# Reading a Nanobody Interface on Ribosome-Binding Factor A

How does a small protein hold a surface that is greasy in one place and polar in the next? The target is ribosome-binding factor A from Bacteroidota, in a sequence that may be one domain of the protein. The family is known for helping the small ribosomal subunit mature. The site joins a strand, whose backbone can hydrogen-bond, to helices with polar and charged side chains and to loops carrying exposed hydrophobic ones. A binder must cover the greasy parts without stranding the polar ones.

The binder is a nanobody, which makes contact mainly through three loops, CDR1, CDR2 and CDR3. Both the structures and the binding effects described here are computed predictions; none has been measured. Residues are counted one by one along each chain shown, not by an antibody numbering scheme.

Target sequence: MSVRQEKFEGIIQQHLADIFQRNPEFVNREFVTISKVEVSPDLGYAKVFLSLIKIQNRAEMLRMVNLQNGQIRKQLASKIRNQARIVPELNFIIDDSLDYAFHMDAVLKKVHDEDERKRNENK

Starting binder sequence: EVQLVESGGGLVQAGESLRLSCAASGSNLFIVVWGWYRQPPGKQREGVAAINSQGQTLYAESVKGRFAISKANAKNTVYLQMNSLRPEDTAVYYCKVFSRGAFYWGQGTQVTVSS

Structure prediction before any mutation:
Amino acid sequence: MSVRQEKFEGIIQQHLADIFQRNPEFVNREFVTISKVEVSPDLGYAKVFLSLIKIQNRAEMLRMVNLQNGQIRKQLASKIRNQARIVPELNFIIDDSLDYAFHMDAVLKKVHDEDERKRNENK
Amino acid sequence: EVQLVESGGGLVQAGESLRLSCAASGSNLFIVVWGWYRQPPGKQREGVAAINSQGQTLYAESVKGRFAISKANAKNTVYLQMNSLRPEDTAVYYCKVFSRGAFYWGQGTQVTVSS
């Protein structure tokens, strides 16, 4: 991966974080973290990895963000107009690598009992 | 690697306020989540507050309405404003971050609230 790709990935991640902050409906108002962005070598395609605290809500969040993909990309295009000649296609992917431990398990336990039951599943 | 330094702890009276800071330094800091944890005397460490790169926040029920987490992106620093402090808030407070696939902890800062 080139230095140009890495810098572009950071730019996209920063702008997408701002877009989600100002438009929480795009992620179904969930606590969602962009854990990383990976762009193709030609900069025309970007994988955007999303991590959720409440695992049972991820399907609805993903459905919402996919329904809003065009609007998200349009806002991204507006933000990077002076920095890039190419606006990548966006692909939103659930990232399970961040676990519930970082998401303040004690805090979630007091507020989100459903997530506690899921973590206790035998596996 | 990421180094975290907490500051702002101390001894205060119940009802008073403190502001904790956690400054991150190192190379390639891409921090996506900041968290505050605390360890009360004789108890297990527990989560207090978290803020992500989008500015979304989470709080322990026991501190909602009294504590506020915020960040200064340009300074790679997260803050915990602690208002209306109670003796049960007495603990060592720790900063935790997730950066580039790994978790990092600070050394902690003591907060003592006397009645």
């Amino acid at each position: 991966m080139s230095v140009r790709q890495e810098k572009f990935e950071g730019i996209i991640q920063q702008h997408l974080a701002d877009i989600f902050q100002r438009n929480p409906e795009f992620v179904n108002r969930e606590f969602v973290t962009i854990s990383k962005v990976e762009v193709s070598p030609d900069l025309g395609y970007a994988k955007v990895f999303l991590s959720l605290i409440k695992i049972q809500n991820r399907a609805e969040m993903l459905r919402m963000v996919n329904l809003q993909n065009g609007q998200i990309r349009k806002q991204l295009a507006s933000k990077i107009r002076n920095q890039a000649r190419i606006v990548p296609e966006l692909n939103f992917i659930i990232d399970d690598s961040l676990d519930y431990a970082f998401h303040m398990d004690a805090v979630l336990k007091k507020v989100h009992d459903e997530d506690e039951r899921k973590r206790n599943e035998n596996k | 690697e990421v180094q975290l330094v907490e500051s702002g702890g101390g001894l205060v009276q119940a009802g008073e306020s403190l502001r904790l800071s956690c400054a991150a330094s190192g190379s390639n800091l891409f921090i996506v989540v900041w968290g505050w944890y605390r360890q009360p005397p004789g108890k297990q460490r527990e989560g207090v507050a978290a803020i992500n790169s989008q500015g979304q926040t989470l709080y322990a029920e026991s501190v909602k309405g009294r504590f506020a987490i915020s960040k200064a992106n340009a300074k790679n620093t997260v803050y915990l404003q602690m208002n209306s402090l109670r003796p049960e808030d007495t603990a060592v407070y720790y900063c935790k971050v997730f950066s580039r696939g790994a978790f990092y902890w600070g050394q902690g800062t003591q907060v003592t609230v006397s009645s």

At the start, the binder's N52, Q54 and Q56 in CDR2 hydrogen-bond to the target around E30, V32 and T33. Binder V32 and V33 in CDR1 pack on target T33, while F98 in CDR3 lies against target L98 and F102.

## CDR2 and its hydrophobic neighbors

What happens when a small polar side chain becomes a small greasy one? The mutation is S53V, in CDR2, where S53 only grazes the target's A17.

Prediction: computed binding stays level, and the starting design remains the running best. V53 also just grazes A17, though the pose shifts. The likely reason is that so light a contact gives either side chain little to work with.

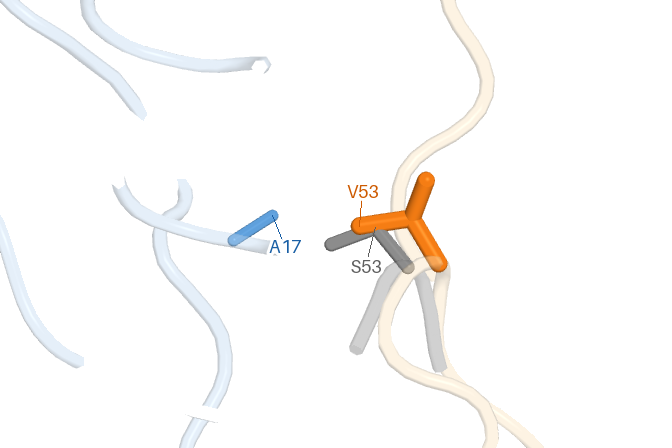
Close-up of S53V, with the old side chain in gray, the new one in orange and the target's A17 in blue. Throughout, dashed lines are the polar contacts of just the one model drawn; some don't hold up in repeat predictions, and the text doesn't count them.

What if S53V comes together with F30L in CDR1 and A50I in CDR2? F30 has no lasting target contact, A50 brushes M104, and S53 grazes A17.

Prediction: computed binding goes up, and F30L+A50I+S53V becomes the running best. I50 now packs on the target's F31 and F102, V53 brushes Q13, A17, T33 and I34, and L30 still finds no steady partner. Added greasy surface at position 50 may help, but this variant cannot divide the credit.

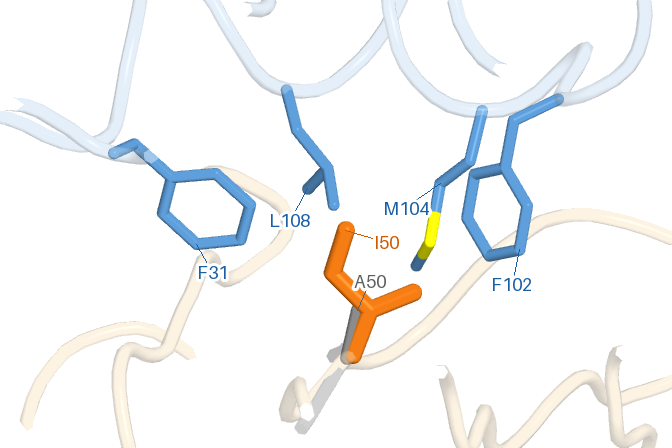
Close-up of A50I, with the target's F31, F102, M104 and L108.

## CDR1 beside the strand

Can CDR1 use charge and polarity here? The variant is N28K+V32H. N28 has no steady contact, while binder V32 packs on the target's T33 and S35.

Prediction: computed binding goes down, so neither mutation is kept. Yet K28 forms a salt bridge with E6, and H32 hydrogen-bonds to Q13 and to the backbone of I34 and S35. Q54 loses its packing on T33 and I34 as the pose shifts. The new contacts look favorable on paper and do not explain the drop.

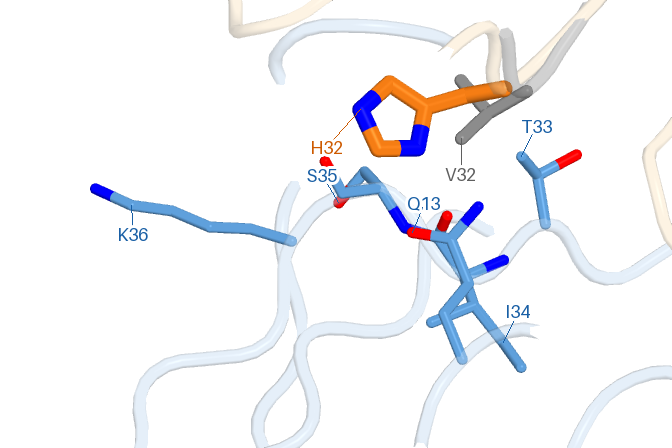
Close-up of V32H, with the target's Q13, T33, I34, S35 and K36.

## The CDR2 ridge

Would an aromatic ring suit the middle of CDR2? The mutation is Q54F. Q54 packs on the target's A17, T33 and I34, and its side chain hydrogen-bonds to the backbone of V32.

Prediction: down goes computed binding, and Q54 stays. The model gives no reliable placement for F54, so there are no new contacts to interpret. One plausible cause is that phenylalanine has no polar group to replace glutamine's hydrogen bond.

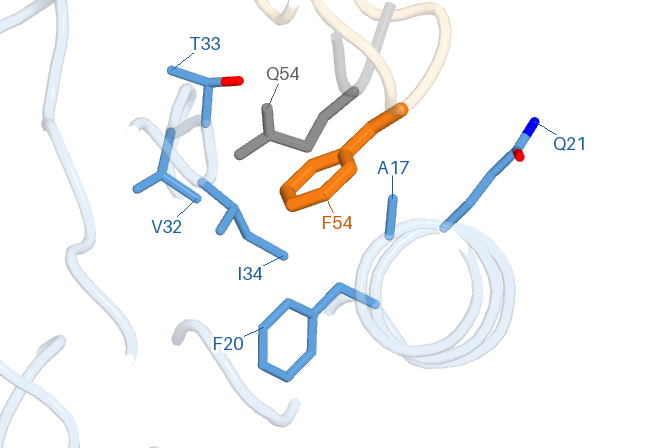
Close-up of Q54F, with the target's A17, F20, Q21, V32, T33 and I34.

How much does the shape of a greasy side chain matter further along the loop? The mutation is L58M, where L58 packs on the target's F31.

Prediction: no real change in computed binding, and the running best stands. M58 keeps F31 and adds I53. Leucine and methionine are both hydrophobic and similar in size, which probably accounts for the tie.

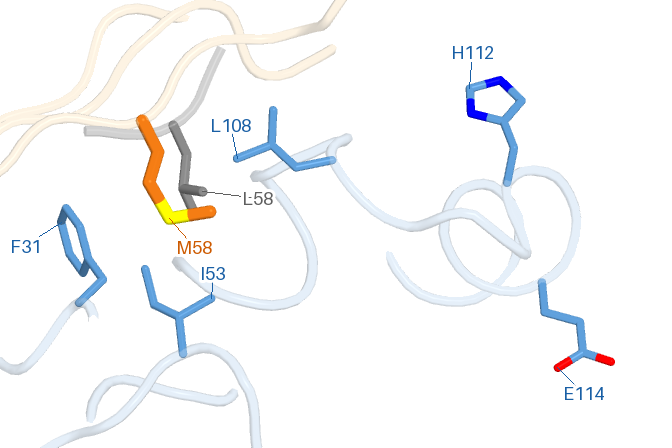
Close-up of L58M, with the target's F31, I53, L108, H112 and E114.

What does the side chain at position 50 contribute by itself? The mutation is I50A, which takes away the isoleucine packed on the target's F31 and F102.

Prediction: computed binding goes down, and I50 stays. A50 still reaches F102 but loses F31. The pose shifts, and new packing by V33 on T33, L58 on I53 and F103 on L98 does not make up the difference. Alanine probably offers too little greasy surface, which supports a real role for I50 in this background.

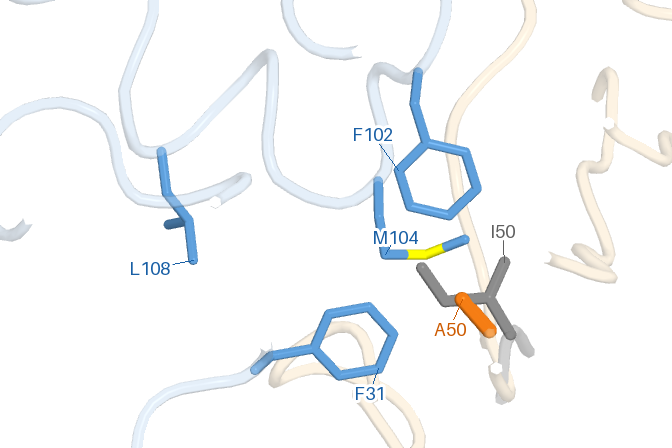
Close-up of I50A, with the target's F31, F102, M104 and L108.

Can a ring move from CDR3 to CDR2? The variant is L58F+F103L. L58 packs on the target's F31, and F103 on A101 and F102.

Prediction: computed binding holds steady, and neither mutation is carried forward. F58 reaches F31, I53 and M104, while L103 merely brushes A101; the pose shifts and Q54 loses I34. Perhaps the gain at one position offsets the loss at the other, but the pair does not separate them.

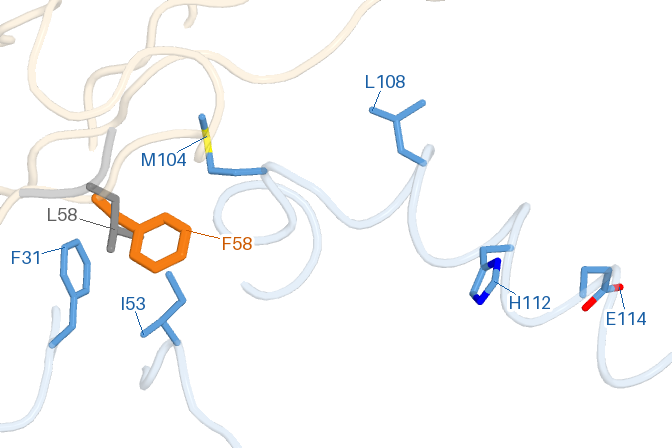
Close-up of L58F, with the target's F31, I53, M104, L108, H112 and E114.

What if this stretch is trimmed instead? The variant is L58T+Y59G. L58 packs on F31, and Y59 has no steady target contact.

Prediction: about the same computed binding, with the running best unchanged. T58 still packs on F31, and G59 grazes M104. In the shifted pose, V33 gains T33, I50 gains I53 and K96 hydrogen-bonds to the backbone of A101, while Q54 loses T33 and I34. Threonine's methyl group may preserve enough of the contact with F31.

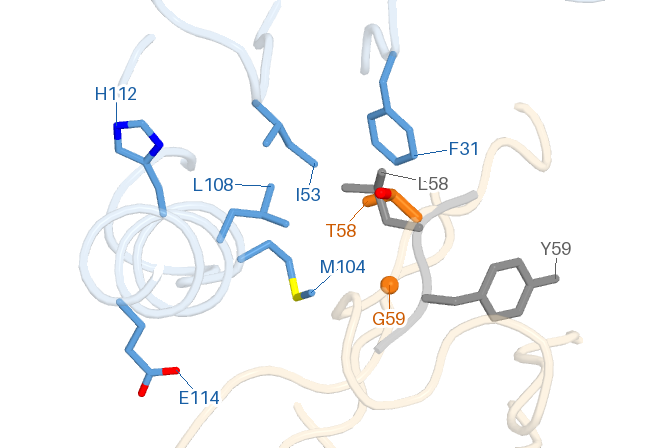
Close-up of L58T and Y59G, with the target's F31, I53, M104, L108, H112 and E114.

Do two histidines and a lysine fit this surface? The variant is N52H+Y59H+R100K. N52 packs on F31 and T33 and hydrogen-bonds to T33 and to the backbone of V32; Y59 in CDR2 and R100 in CDR3 have no steady target contact.

Prediction: computed binding goes down, and all three mutations are dropped. No dependable placement emerges for the new side chains. N52 has the most contacts to lose, so it is a reasonable suspect, but the combination leaves the cause open.

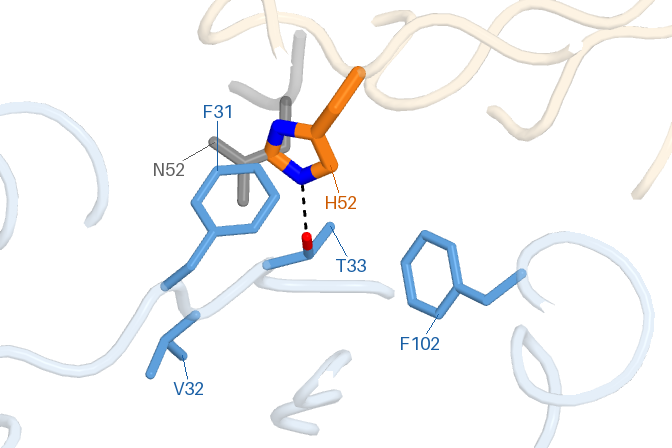
Close-up of N52H, with the target's F31, V32, T33 and F102.

Is one carbon of side-chain length important? The mutation is Q56N, which keeps the amide but shortens its reach. Q56 packs on F31 and hydrogen-bonds to the backbone of E30 and V32.

Prediction: computed binding goes down, and Q56 is retained. N56 still packs on F31, but both hydrogen bonds disappear. K96 gains one to the backbone of A101 and F98 packs on F102, while Q54 loses I34 as the pose shifts. The shorter side chain probably cannot span the same gap.

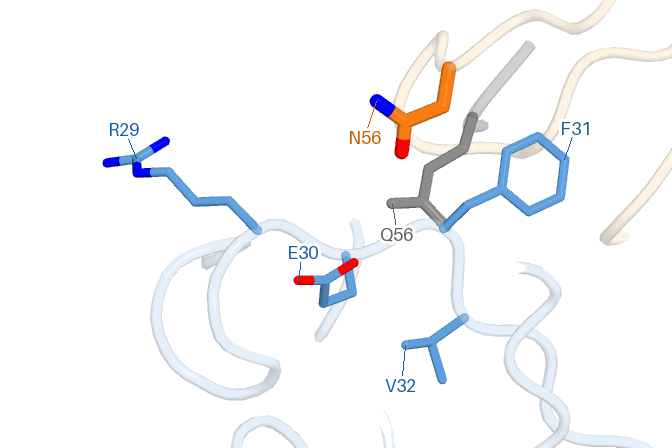
Close-up of Q56N, with the target's R29, E30, F31 and V32.

Next door, can a greasier residue do more? The mutation is T57L, at a CDR2 position where T57 only skims the target's F31.

Prediction: computed binding barely moves, and T57 remains. L57 also only skims F31, although F103 in CDR3 now packs on the target's L98. The position seems too far from the main contact for added bulk to count.

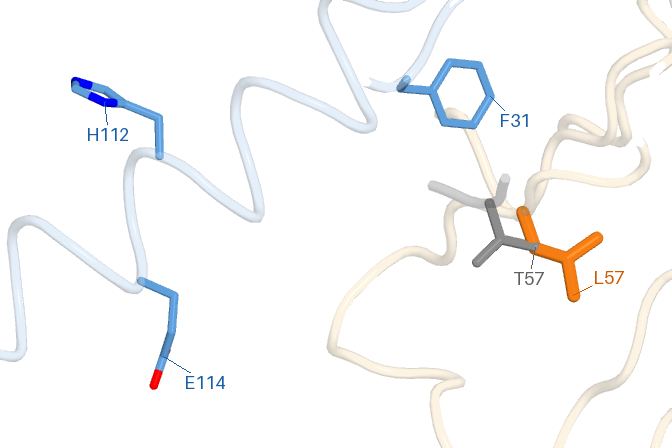
Close-up of T57L, with the target's F31, H112 and E114.

## CDR1 and the polar grip around it

How should bulk be shared between two neighboring CDR1 positions? The variant is V32G+V33L. Binder V32 packs on T33 and S35, and V33 on L98 and F102.

Prediction: computed binding goes up, and V32G+V33L joins the running best. L33 packs on F31 and Y100, while G32 only brushes Q13, T33 and I34. The pose shifts: L30 gains Q13 and F98 gains S35, but N52 loses its contacts with T33, and Q54 its packing there. Leucine's greater reach may help, though the two mutations are not tested apart.

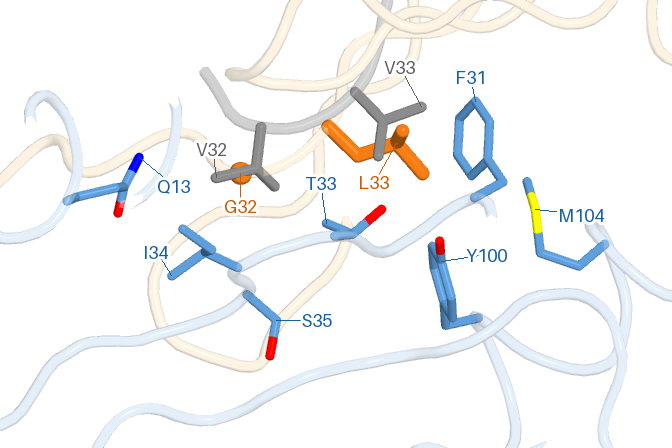
Close-up of V33L and V32G, with the target's Q13, F31, T33, I34, S35, Y100 and M104.

Can arginine stand in for glutamine? The variant is Q56R+K96A. Q56 packs on F31 and hydrogen-bonds to the backbone of E30 and V32; K96 in CDR3 grazes D99.

Prediction: computed binding goes far down, and both original residues stay. The new side chains have no reliable placement. Losing the glutamine's hydrogen bonds is a likely part of the cause, since Q56N alone also lowers the prediction, but the share due to K96A is unknown.

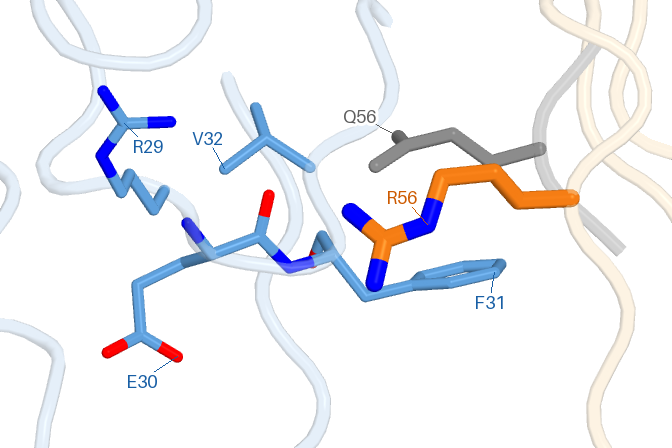
Close-up of Q56R, with the target's R29, E30, F31 and V32.

How much reshaping does CDR1 allow? The variant is L30F+I31P+L33I. L30 packs on E9, G10 and Q13, I31 hydrogen-bonds to Q13 through its backbone, and L33 packs on F31 and Y100.

Prediction: a large fall in computed binding, and none of the three is adopted. Again the model cannot settle the new side chains. Proline stiffens a backbone and may disturb the one that holds Q13, yet the other two mutations could also contribute.

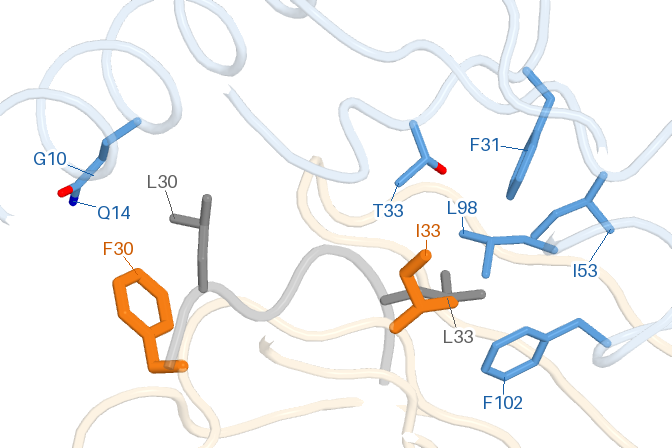
Close-up of L33I and L30F, with the target's G10, Q14, F31, T33, I53, L98 and F102.

Now that CDR1 has changed, how does Q54F behave? Here Q54 packs on the target's A17 and Q21 and hydrogen-bonds to the backbone of V32.

Prediction: computed binding goes far down, and Q54 stays. This time F54 has a clear placement, packing on A17, F20, Q21, V32 and I34. I31 also gains Q13 and Q14, while L30 loses Q13. More packing does not rescue the variant, perhaps because the hydrogen bond to V32 is gone.

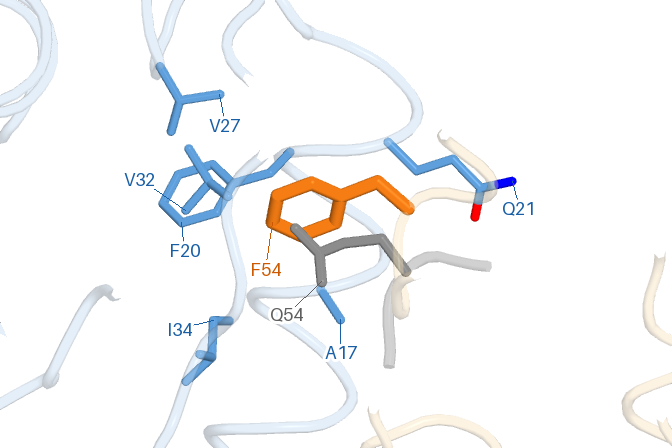
Close-up of Q54F, with the target's A17, F20, Q21, V27, V32 and I34.

What do a negative charge, a small hydroxyl and a large ring do together? The variant is N28E+G32S+N52Y. N28 packs on E6, G32 brushes Q13, T33 and I34, and N52 packs on F31 and hydrogen-bonds to the backbone of V32.

Prediction: computed binding drops by a large margin, and all three original residues remain. None of the replacements settles into a trustworthy position. Repulsion between E28 and the target's E6 is one possible cause, but it cannot be isolated here.

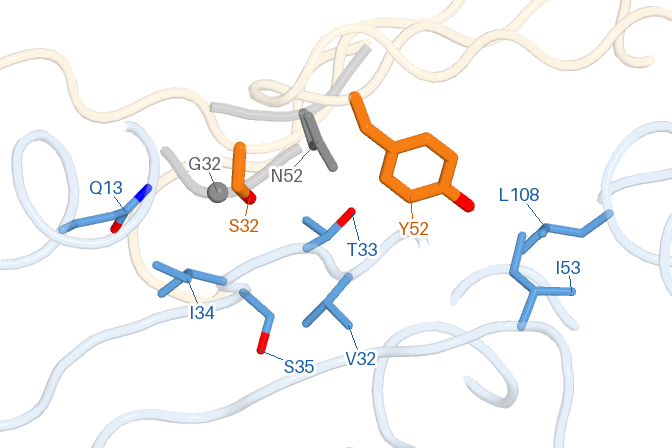
Close-up of N52Y and G32S, with the target's Q13, V32, T33, I34, S35, I53 and L108.

## CDR3 against the strand

Does CDR3 need a ring at position 98? The mutation is F98L, where the binder's F98 packs on the target's S35.

Prediction: computed binding goes far up, and F98L enters the running best. The binder's L98 packs on S35 and also on the target's own L98. Nearby, G101 gains a backbone-to-backbone hydrogen bond with S35. The smaller side chain may let the loop settle closer to the strand.

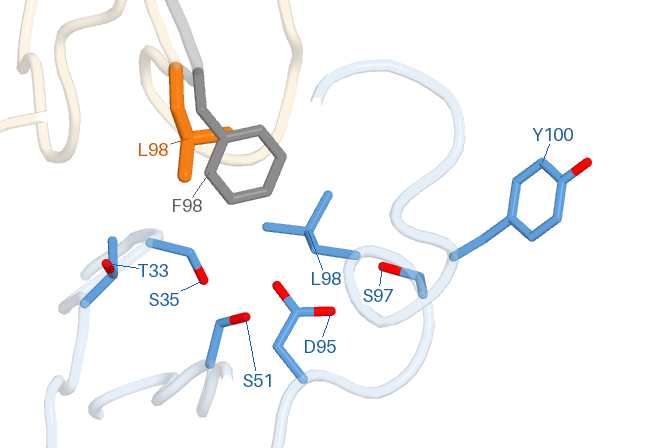
Close-up of F98L, with the target's T33, S35, S51, D95, S97, L98 and Y100.

Can a side chain be added at that glycine? The mutation is G101L, where G101 shares the backbone hydrogen bond with S35.

Prediction: computed binding is essentially unchanged, and G101 is kept. L101 retains the bond and packs on S35, K36, F49 and D95. R100 adds its own backbone bond to S35, while L30 loses G10. The original bond uses backbone rather than side chain, which may be why the swap is tolerated; the contacts do not show why the extra packing brings no gain.

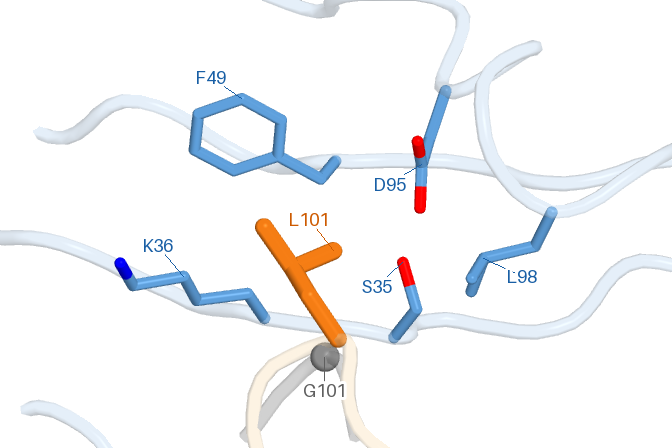
Close-up of G101L, with the target's S35, K36, F49, D95 and L98.

What if G101L is joined by Q54F and A102R? Q54 packs on A17 and Q21 and hydrogen-bonds to the backbone of V32, G101 bonds to S35, and A102 in CDR3 has no steady contact.

Prediction: computed binding goes far down, and all three are set aside. F54 packs on A17, F20 and V32 without the hydrogen bond. L101 packs on S35 and K36 but loses its backbone bond, R102 finds no partner, and L30 loses G10. Q54F is the likeliest culprit, given its two falls alone, though A102R is never tested separately.

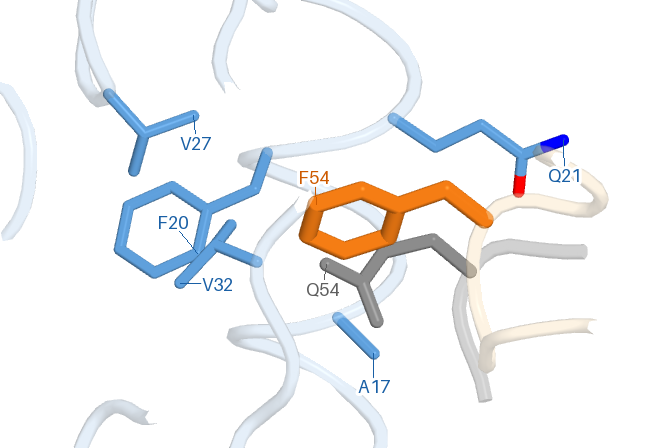
Close-up of Q54F, with the target's A17, F20, Q21, V27 and V32.

## The whole interface

The overall best is the running best that F98L completes. It carries F30L, V32G, V33L, A50I, S53V and F98L, and its computed binding is far above the starting design's.

Final binder sequence: EVQLVESGGGLVQAGESLRLSCAASGSNLLIGLWGWYRQPPGKQREGVAIINVQGQTLYAESVKGRFAISKANAKNTVYLQMNSLRPEDTAVYYCKVLSRGAFYWGQGTQVTVSS

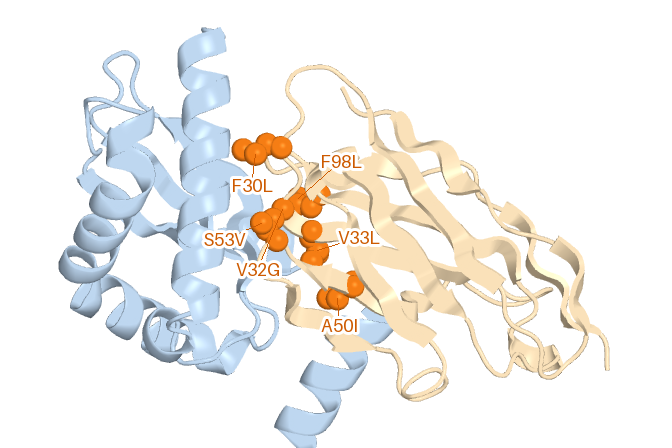
The whole final complex, with the target in pale blue, the binder in pale orange and the side chains that differ from the start as orange spheres.

What, then, does this target want from a binder? The predictions favor polar side chains of the right length in CDR2. Q54 reaches the backbone of V32, and phenylalanine there lowers the prediction every time it appears. Q56 reaches the backbone of E30 and V32; asparagine alone is worse, and arginine is worse in company with K96A. N52 also bonds to V32, but its replacements always come with other mutations, so its importance is only suggested.

Around these polar contacts, the predictions favor fitted aliphatic side chains. I50 covers F31 and M104 in the final model, and cutting it to alanine costs predicted binding. Leucine at 98 is clearly preferred to phenylalanine. L30 and L33 belong to improved variants, but their separate shares are unknown. Position 58 is forgiving: methionine alone, or phenylalanine or threonine with a partner mutation, leaves the prediction level. Position 57 tolerates leucine, and S53V by itself changes nothing.

At the strand, G101 offers its backbone to S35, and leucine there is tolerated but not better. The final model also shows salt bridges from R100 to E9 and from E61 to K110, neither tested by itself. What to avoid is trading a hydrogen bond for bulk, shortening a side chain that must reach, or counting new contacts as proof of gain. N28K+V32H adds a salt bridge and still falls.